# Side-chain changes in a minibinder against an OsmC-like protein

A glutamine stands among leucines and alanines at the binding site of the target, an OsmC-like protein from Sar. The 64-residue minibinder covers this helical surface with its first and third strands, while its second pairs with a target strand.

Target sequence: MTTDTGHSLRTDVPRKMGGKDEAPQPVEHLLAAYLGCTQATALYVGRMMSLRVESMEYDVTAFRDERGALELPIDAVPSVPARLQRISGTVAVHFKAGIDVTEGQLQILAEQTETRCPVANMIRASGCDIDVNWTVKKVARPED

Starting binder: NKRFSFTFYLVIERSSRTREDEEDGARWREITLRARMFSDERLAREALPEGAIFLKITVELEEQ

Predicted structure:
């Protein structure tokens, strides 16, 4: 049940930077935006390919070197950048029953989704590598 | 031309850890999101654990 008042975004910072860890951190919101963008783009690309995506599951990890944010002395430029440097993980796609998706079709879906996703493009442009593998999740359990 | 609207829900679980790399001294903060997509809001909310991120995604398409 969603209303205009149901759209909210809360944020906090890590405890090392004075936060209380009571809400998602800004970097977690950025990574969630990547997932949301991936979701929306994949449904569009899938529809244009006549592939009916029924569900998707994500397991992604983003990496940053905390020294970029925390390094002392505070008046020196840190030795490493503070940005995310890599995102890796998996996307498992469950297609509508009766659709036999080839490896080539899955590859096109994955590549076009990453290419067309604005958030992914901004992340890559920052110098962050995205290495997310796409798989077909098959839930073919007959009644038995 | 027709317009289509899709509404989907992501239930996103979050966790993190810090790992030190002994060879180069890096202090890697690893931020993991595990997410499931739902088309039914009730099911998504039933699956929503405390502290998770909940996204409602609406996509509107216009076919030519």
């Amino acid at each position: 049940m969603t209303t205009d008042t149901g759209h909210s975004l809360r944020t906090d910072v890590p405890r090392k930077m004075g936060g209380k860890d009571e809400a998602p951190q800004p970097v977690e919101h950025l990574l969630a935006a990547y997932l949301g963008c991936t979701q929306a783009t994949a449904l569009y690309v899938g529809r244009m390919m006549s592939l009916r995506v029924e569900s998707m599951e994500y397991d992604v990890t983003a990496f940053r070197d905390e020294r970029g944010a925390l390094e002392l002395p505070i008046d020196a430029v840190p030795s490493v950048p503070a940005r995310l440097q890599r995102i890796s993980g998996t996307v498992a796609v469950h297609f509508k029953a009766g659709i036999d998706v080839t490896e080539g079709q899955l590859q096109i879906l994955a590549e076009q989704t990453e290419t067309r996703c604005p958030v992914a493009n901004m992340i890559r442009a920052s110098g962050c590598d995205i290495d997310v593998n796409w798989t077909v999740k098959k839930v073919a359990r007959p009644e038995d | 031309n027709k317009r289509f609207s899709f509404t989907f829900y992501l239930v996103i679980e979050r966790s993190s850890r810090t790992r030190e790399d002994e060879e180069d001294g890096a202090r890697w903060r690893e931020i993991t999101l595990r997410a499931r997509m739902f088309s039914d809001e009730r099911l998504a909310r039933e699956a929503l654990p405390e502290g998770a991120i909940f996204l409602k995604i609406t996509v509107e398409l216009e076919e030519q």

All structures and effects come from computational prediction, with no laboratory measurement. Each round alters the baseline, meaning the best design so far. Residues belong to the binder unless assigned to the target.

## The paired strand and its surroundings

In round 1, Phe8 to Leu with Arg34 to Gln would seem to leave predicted affinity where it was. On the first strand, leucine keeps the contact with target Leu43 and also reaches target Gln39. On the second, a hydrogen bond replaces the salt bridge to target Asp59, suggesting that the charge is dispensable. The starting design remains the baseline.

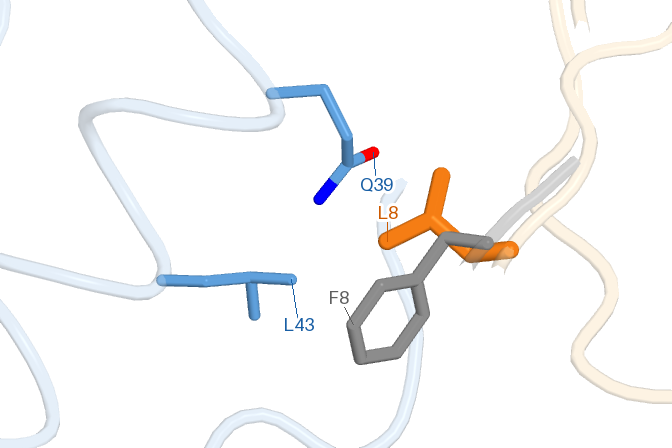
Phe8 to Leu beside target Gln39 and Leu43, with the old side chain gray, the new one orange and target residues blue. In every panel, a dashed line is a polar contact in that particular model; the description keeps to bonds found in a majority of the models.

Introduced in round 2, Phe4 to Val and Arg29 to Gln conserve modelled affinity, and neither is kept. The shorter valine loses first-strand contact with target Arg47. On the second strand, Gln29 trades a salt bridge with target Glu66 for hydrogen bonds to target Gln25 and Arg64, so gains may offset losses.

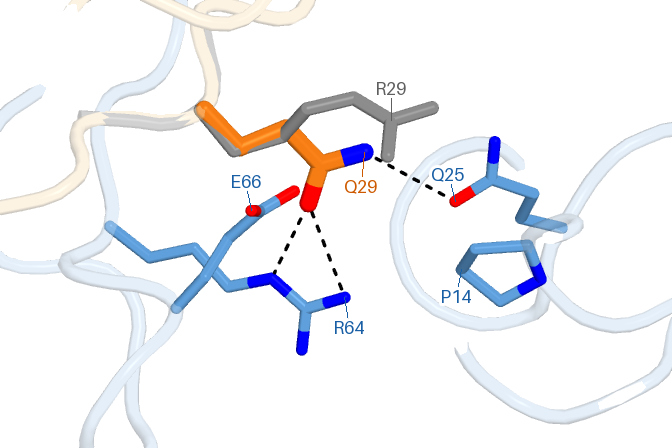
Arg29 to Gln near target Gln25, Arg64 and Glu66.

Upon changing Arg45 to Tyr and Ile53 to Val in round 3, the complex is predicted to form less readily, and the pair is dropped. Position 45, in the binder's helix, has no lasting target contact in either form. On the third strand, valine still meets target Pro24 but loses target Ala32, a plausible cost of removing one carbon.

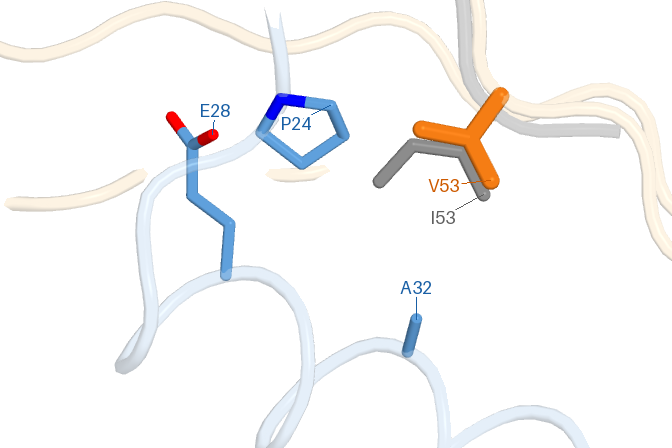
Ile53 to Val with target Pro24, Glu28 and Ala32.

Round 4, Ala26 to Leu with Arg34 to Met, seems to hurt predicted binding and is set aside. Position 26, on the second strand, only grazes target Asp65 and Arg67 either way. Methionine rests against target Asp59 without the polar bond that arginine or glutamine supplies. Nearby, Arg27 loses its backbone hydrogen bond to target Asp65, and Arg29 its salt bridge to target Glu66. Either change could be responsible.

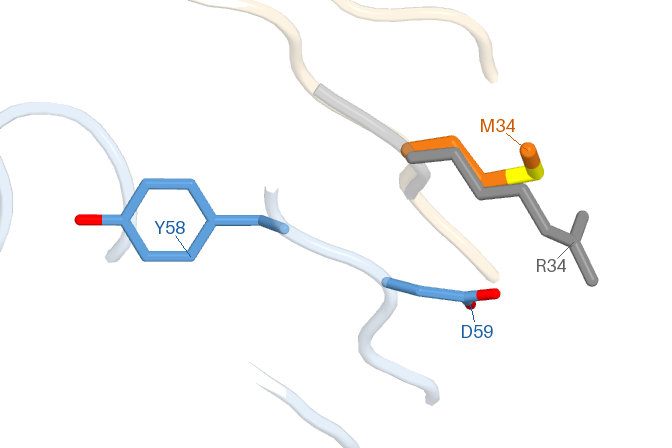
Arg34 to Met beside target Tyr58 and Asp59.

Benchmarked against the baseline, the round 5 variant, Phe6 to Val with Arg27 to Leu, ranks equally for computed binding and is not adopted. Neither residue at first-strand position 6 holds a target contact. Leu27 gives up a salt bridge to target Glu66 but preserves the strand's backbone bonds and removes a positive charge near target Lys16, which may compensate.

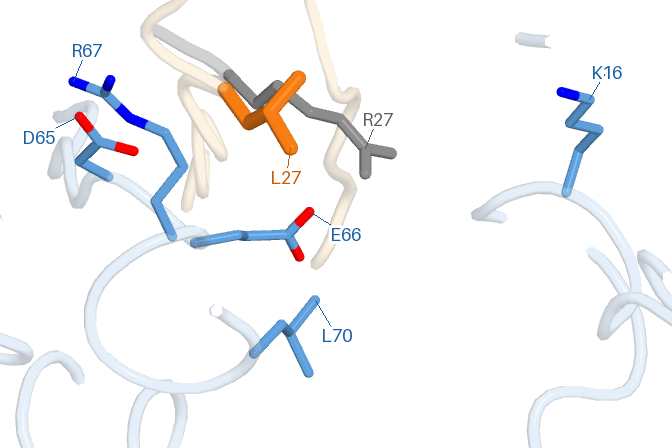
Arg27 to Leu among target Lys16, Asp65, Glu66 and Arg67.

In round 6, Thr18 to Ser with Asp24 to Thr appears to leave expected affinity unchanged, so the baseline stands. Serine lacks the first-strand hydrogen bond that threonine makes to target Glu66, implying that this bond contributes little. Loop position 24 stays at the fringe of target Arg67.

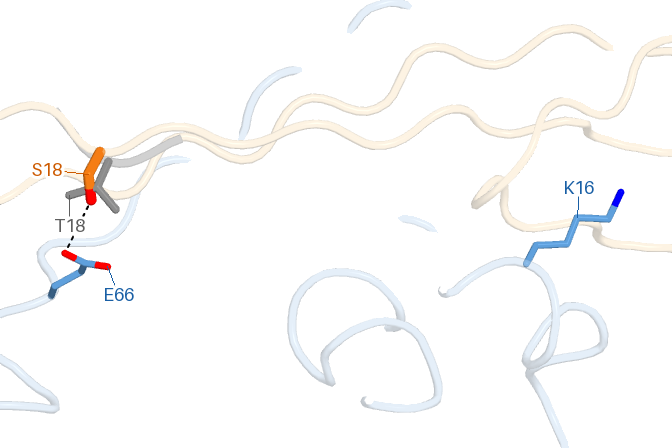
Thr18 to Ser near target Lys16 and Glu66.

Placed in the binder in round 7, Ala26 to Glu and Leu61 to Thr compromise predicted affinity and are discarded. Glutamate gains contact with target Arg67 but brings its negative charge close to target Asp65. On the third strand, threonine still meets target Tyr44, though it offers less nonpolar surface. Repulsion or poorer packing could explain the decline.

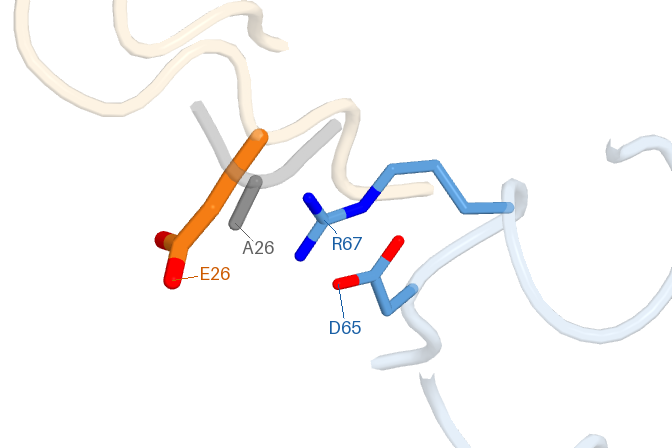
Ala26 to Glu beside target Asp65 and Arg67.

With Arg29 to Asp and Met37 to Ser in round 8, the modelled complex forms as readily as before, and the baseline is retained. Charge reversal creates salt bridges to target Lys16 and Arg64 while setting Asp29 against the like charge of target Glu66. Farther along the strand, Ser37 exchanges packing for hydrogen bonds to the target's Gln39 and Met56 backbone.

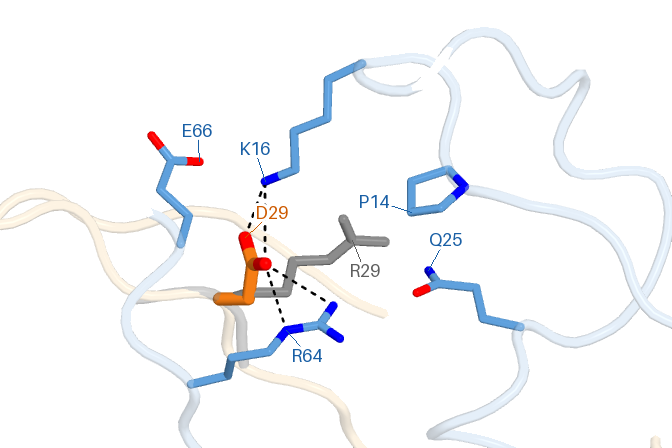
Arg29 to Asp among target Lys16, Arg64 and Glu66.

## The central strand positions and the rim

Round 9, Leu33 to Trp with Arg34 to Tyr, is predicted to hurt binding severely and is rejected. Leu33 nestles against target Leu31, Ala32 and Leu35 and pairs with the backbone of target Val60. Tryptophan pairs with target Ala62 instead, while Tyr34 leaves target Asp59 for Thr61. The binder shifts and Ile12 loses its helix contacts, possibly because the indole is too bulky for leucine's place.

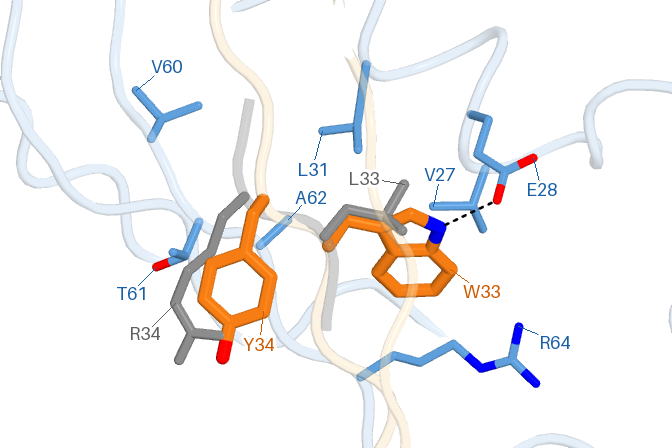
Leu33 to Trp and Arg34 to Tyr near target Leu31, Val60, Thr61 and Ala62, with the old binder laid onto the new pose.

Compared with the baseline, Lys56 to Asp with Glu63 to Arg in round 10 ranks about level for predicted binding and is not kept. Third-strand position 56 has no persistent target partner before or after. Loop position 63 loses its salt bridge to target Arg47, apparently at little cost.

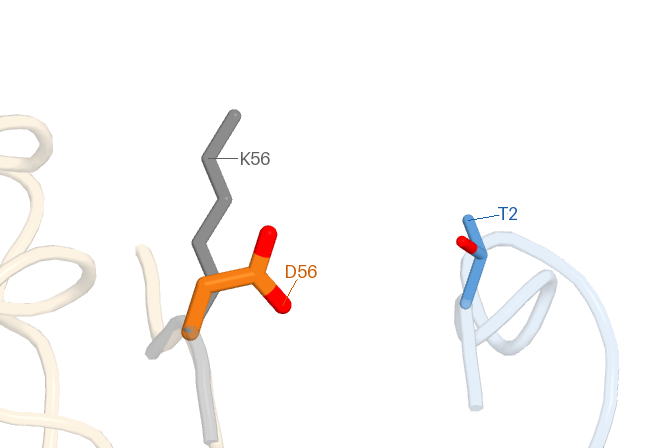
Lys56 to Asp, shown with target Thr2.

It would seem that Arg29 to Phe with Leu55 to Val, in round 11, leaves computed affinity lower, so both are dropped. Phenylalanine lies against target Gln25, Arg64 and Glu66 but cannot make the polar side-chain bonds of arginine, glutamine or aspartate. That may matter, although third-strand Val55 also loses leucine's faint contact with target Ala32 and Gly36.

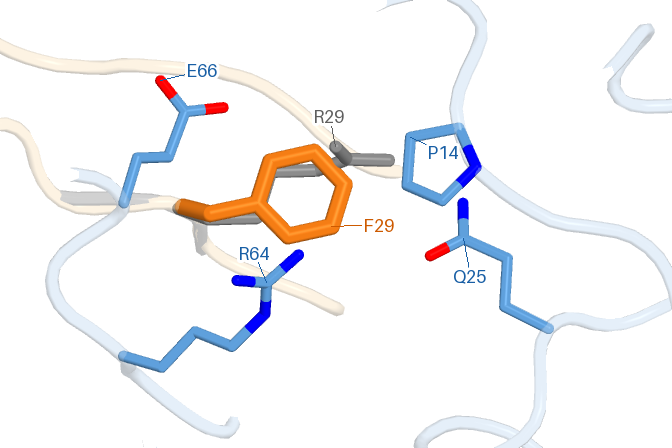
Arg29 to Phe near target Gln25, Arg64 and Glu66.

## The helix-facing surface and the adjoining strand

Introduced in round 12, Phe8 to Thr and Val59 to Gln improve predicted affinity, and this variant becomes the baseline. Position 8 trades packing against target Leu43 for a hydrogen bond to target Gln39. On the third strand, Gln59 keeps contact with target Ala40 and adds a hydrogen bond to its backbone. Well-placed polar groups appear to suit this stretch of helix, though neither change is tested alone.

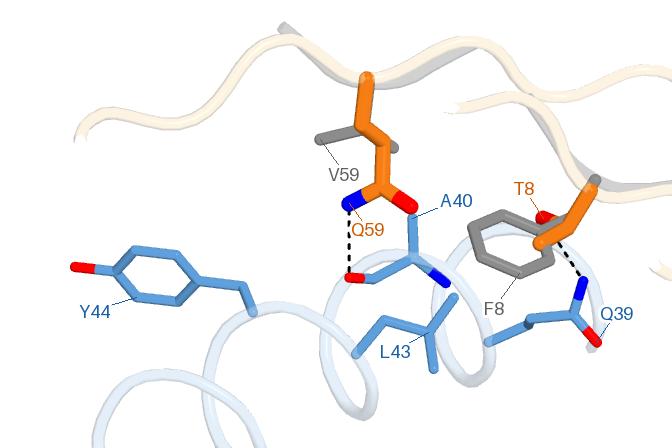
Phe8 to Thr and Val59 to Gln with target Gln39, Ala40, Leu43 and Tyr44.

Upon changing Glu30 to Gln and Met37 to Ser in round 13, the complex is expected to form as readily as the new baseline, which stays. Second-strand Gln30 leans on target Phe63 just as glutamate does. Ser37 gives up methionine's packing against target Gln39, Ser55 and Met56, perhaps balanced by an added hydrogen bond to the target's Met56 backbone.

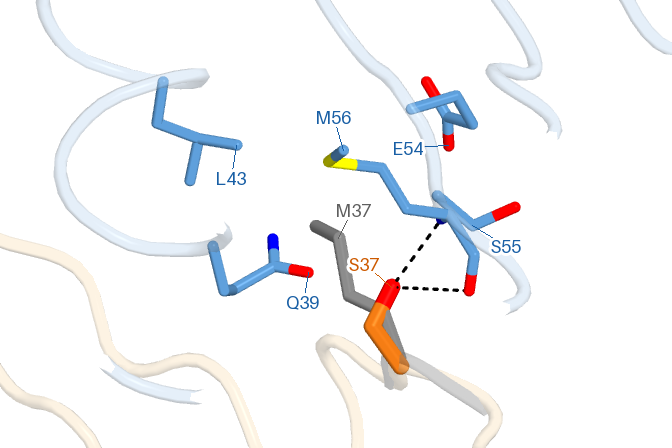
Met37 to Ser beside target Gln39, Ser55 and Met56.

Round 14, Leu10 to Gln with Glu30 to Tyr, seems to weaken modelled binding greatly and is discarded. First-strand Leu10 contacts target Leu35, Gln39 and Tyr58. Of these, glutamine keeps only Leu35, and it bonds to the backbone of target Ala32 as the binder moves. Tyr30 retains target Phe63 and adds target Asp65. A polar amide in a hydrophobic position is the likelier cause, but it is not isolated.

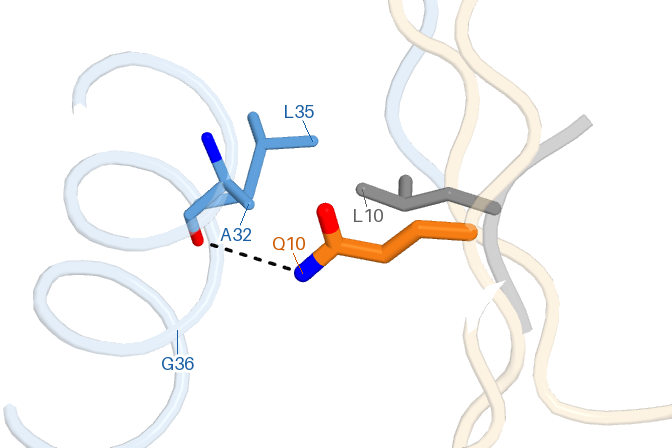
Leu10 to Gln near target Ala32, Leu35 and Gly36, with the old binder superposed on the new pose.

Set against the baseline, Leu55 to Trp with Ile57 to Gln in round 15 ranks equally for predicted binding and is not carried forward. Tryptophan spreads over target Ala32, Ala33 and Gly36, a patch that leucine only brushes. Gln57 bonds to the backbone of target Gly36 but loses isoleucine's contact with target Gln39. Ile53 also parts from target Ala32, so these third-strand effects may cancel.

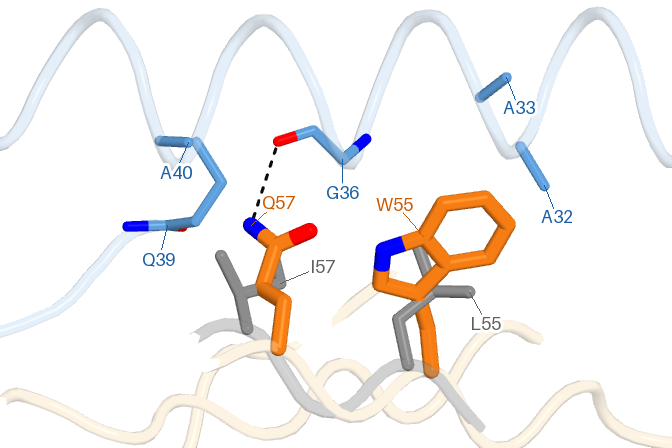
Leu55 to Trp and Ile57 to Gln with target Ala32, Ala33, Gly36 and Gln39.

In round 16, Ile12 to Glu with Arg14 to Met, both on the first strand, appears to leave predicted affinity far lower and is rejected. Glutamate abandons isoleucine's nonpolar contacts with target Ala32 and Leu35. Methionine still touches target Pro24 and Glu28 but forfeits salt bridges to target Asp21 and Glu28. The binder is displaced and Leu10 loses its packing, plausibly through either change or both.

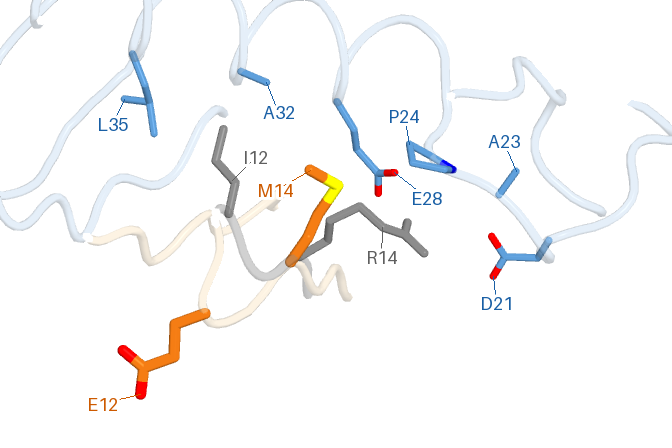
Ile12 to Glu and Arg14 to Met near target Asp21, Glu28, Ala32 and Leu35, with the old binder overlaid on the new pose.

Combined in round 17, Phe6 to Val and Met37 to Ser improve computed affinity, and both are kept. Valine largely withdraws from target Leu43, which Phe6 contacts in this baseline, and serine again replaces packing with a bond to the backbone of target Met56. Thr8, Leu61 and Gln64 gain packing against target Gln39, Leu43 and Arg47, respectively. Both changes appear in earlier neutral pairs, so the benefit seems to depend on context, and the contacts do not fully explain it.

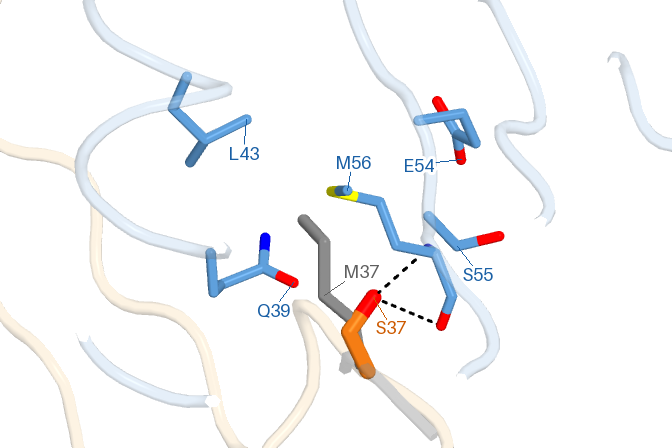
Met37 to Ser with target Gln39, Leu43, Ser55 and Met56.

## The whole interface

The best design overall carries Phe6 to Val, Phe8 to Thr, Met37 to Ser and Val59 to Gln. It ranks above the start for predicted binding, and its interface is modelled with confidence.

Final binder: NKRFSVTTYLVIERSSRTREDEEDGARWREITLRARSFSDERLAREALPEGAIFLKITQELEEQ

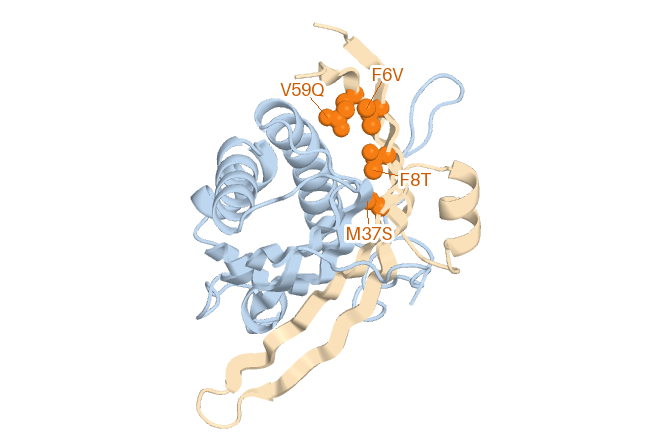
The final complex, with the target pale blue, the binder pale orange and side chains that differ from the start as orange spheres.

The predictions favor a second strand whose backbone pairs with the target from Met56 to Glu66, together with aliphatic Leu10, Ile12 and Leu33 around target Leu35, and a positive Arg14 facing target Asp21 and Glu28. Beside this core, they favor a small polar Thr8 at target Gln39 together with Gln59 bonding to the backbone of target Ala40, and a compact Val6 together with Ser37 bonding to that of target Met56. Positions 29 and 34 appear to accept different side chains capable of polar bonds.

Because every change is tested in a pair, the features to avoid are inferred. The predictions weigh most heavily against bulky aromatics at positions 33 and 34, polar or charged groups at 10 and 12, and loss of the charge at 14. Less strongly, they disfavor enlarging Ala26, trimming Ile53 or Leu61, and placing nonpolar side chains at 29 or 34.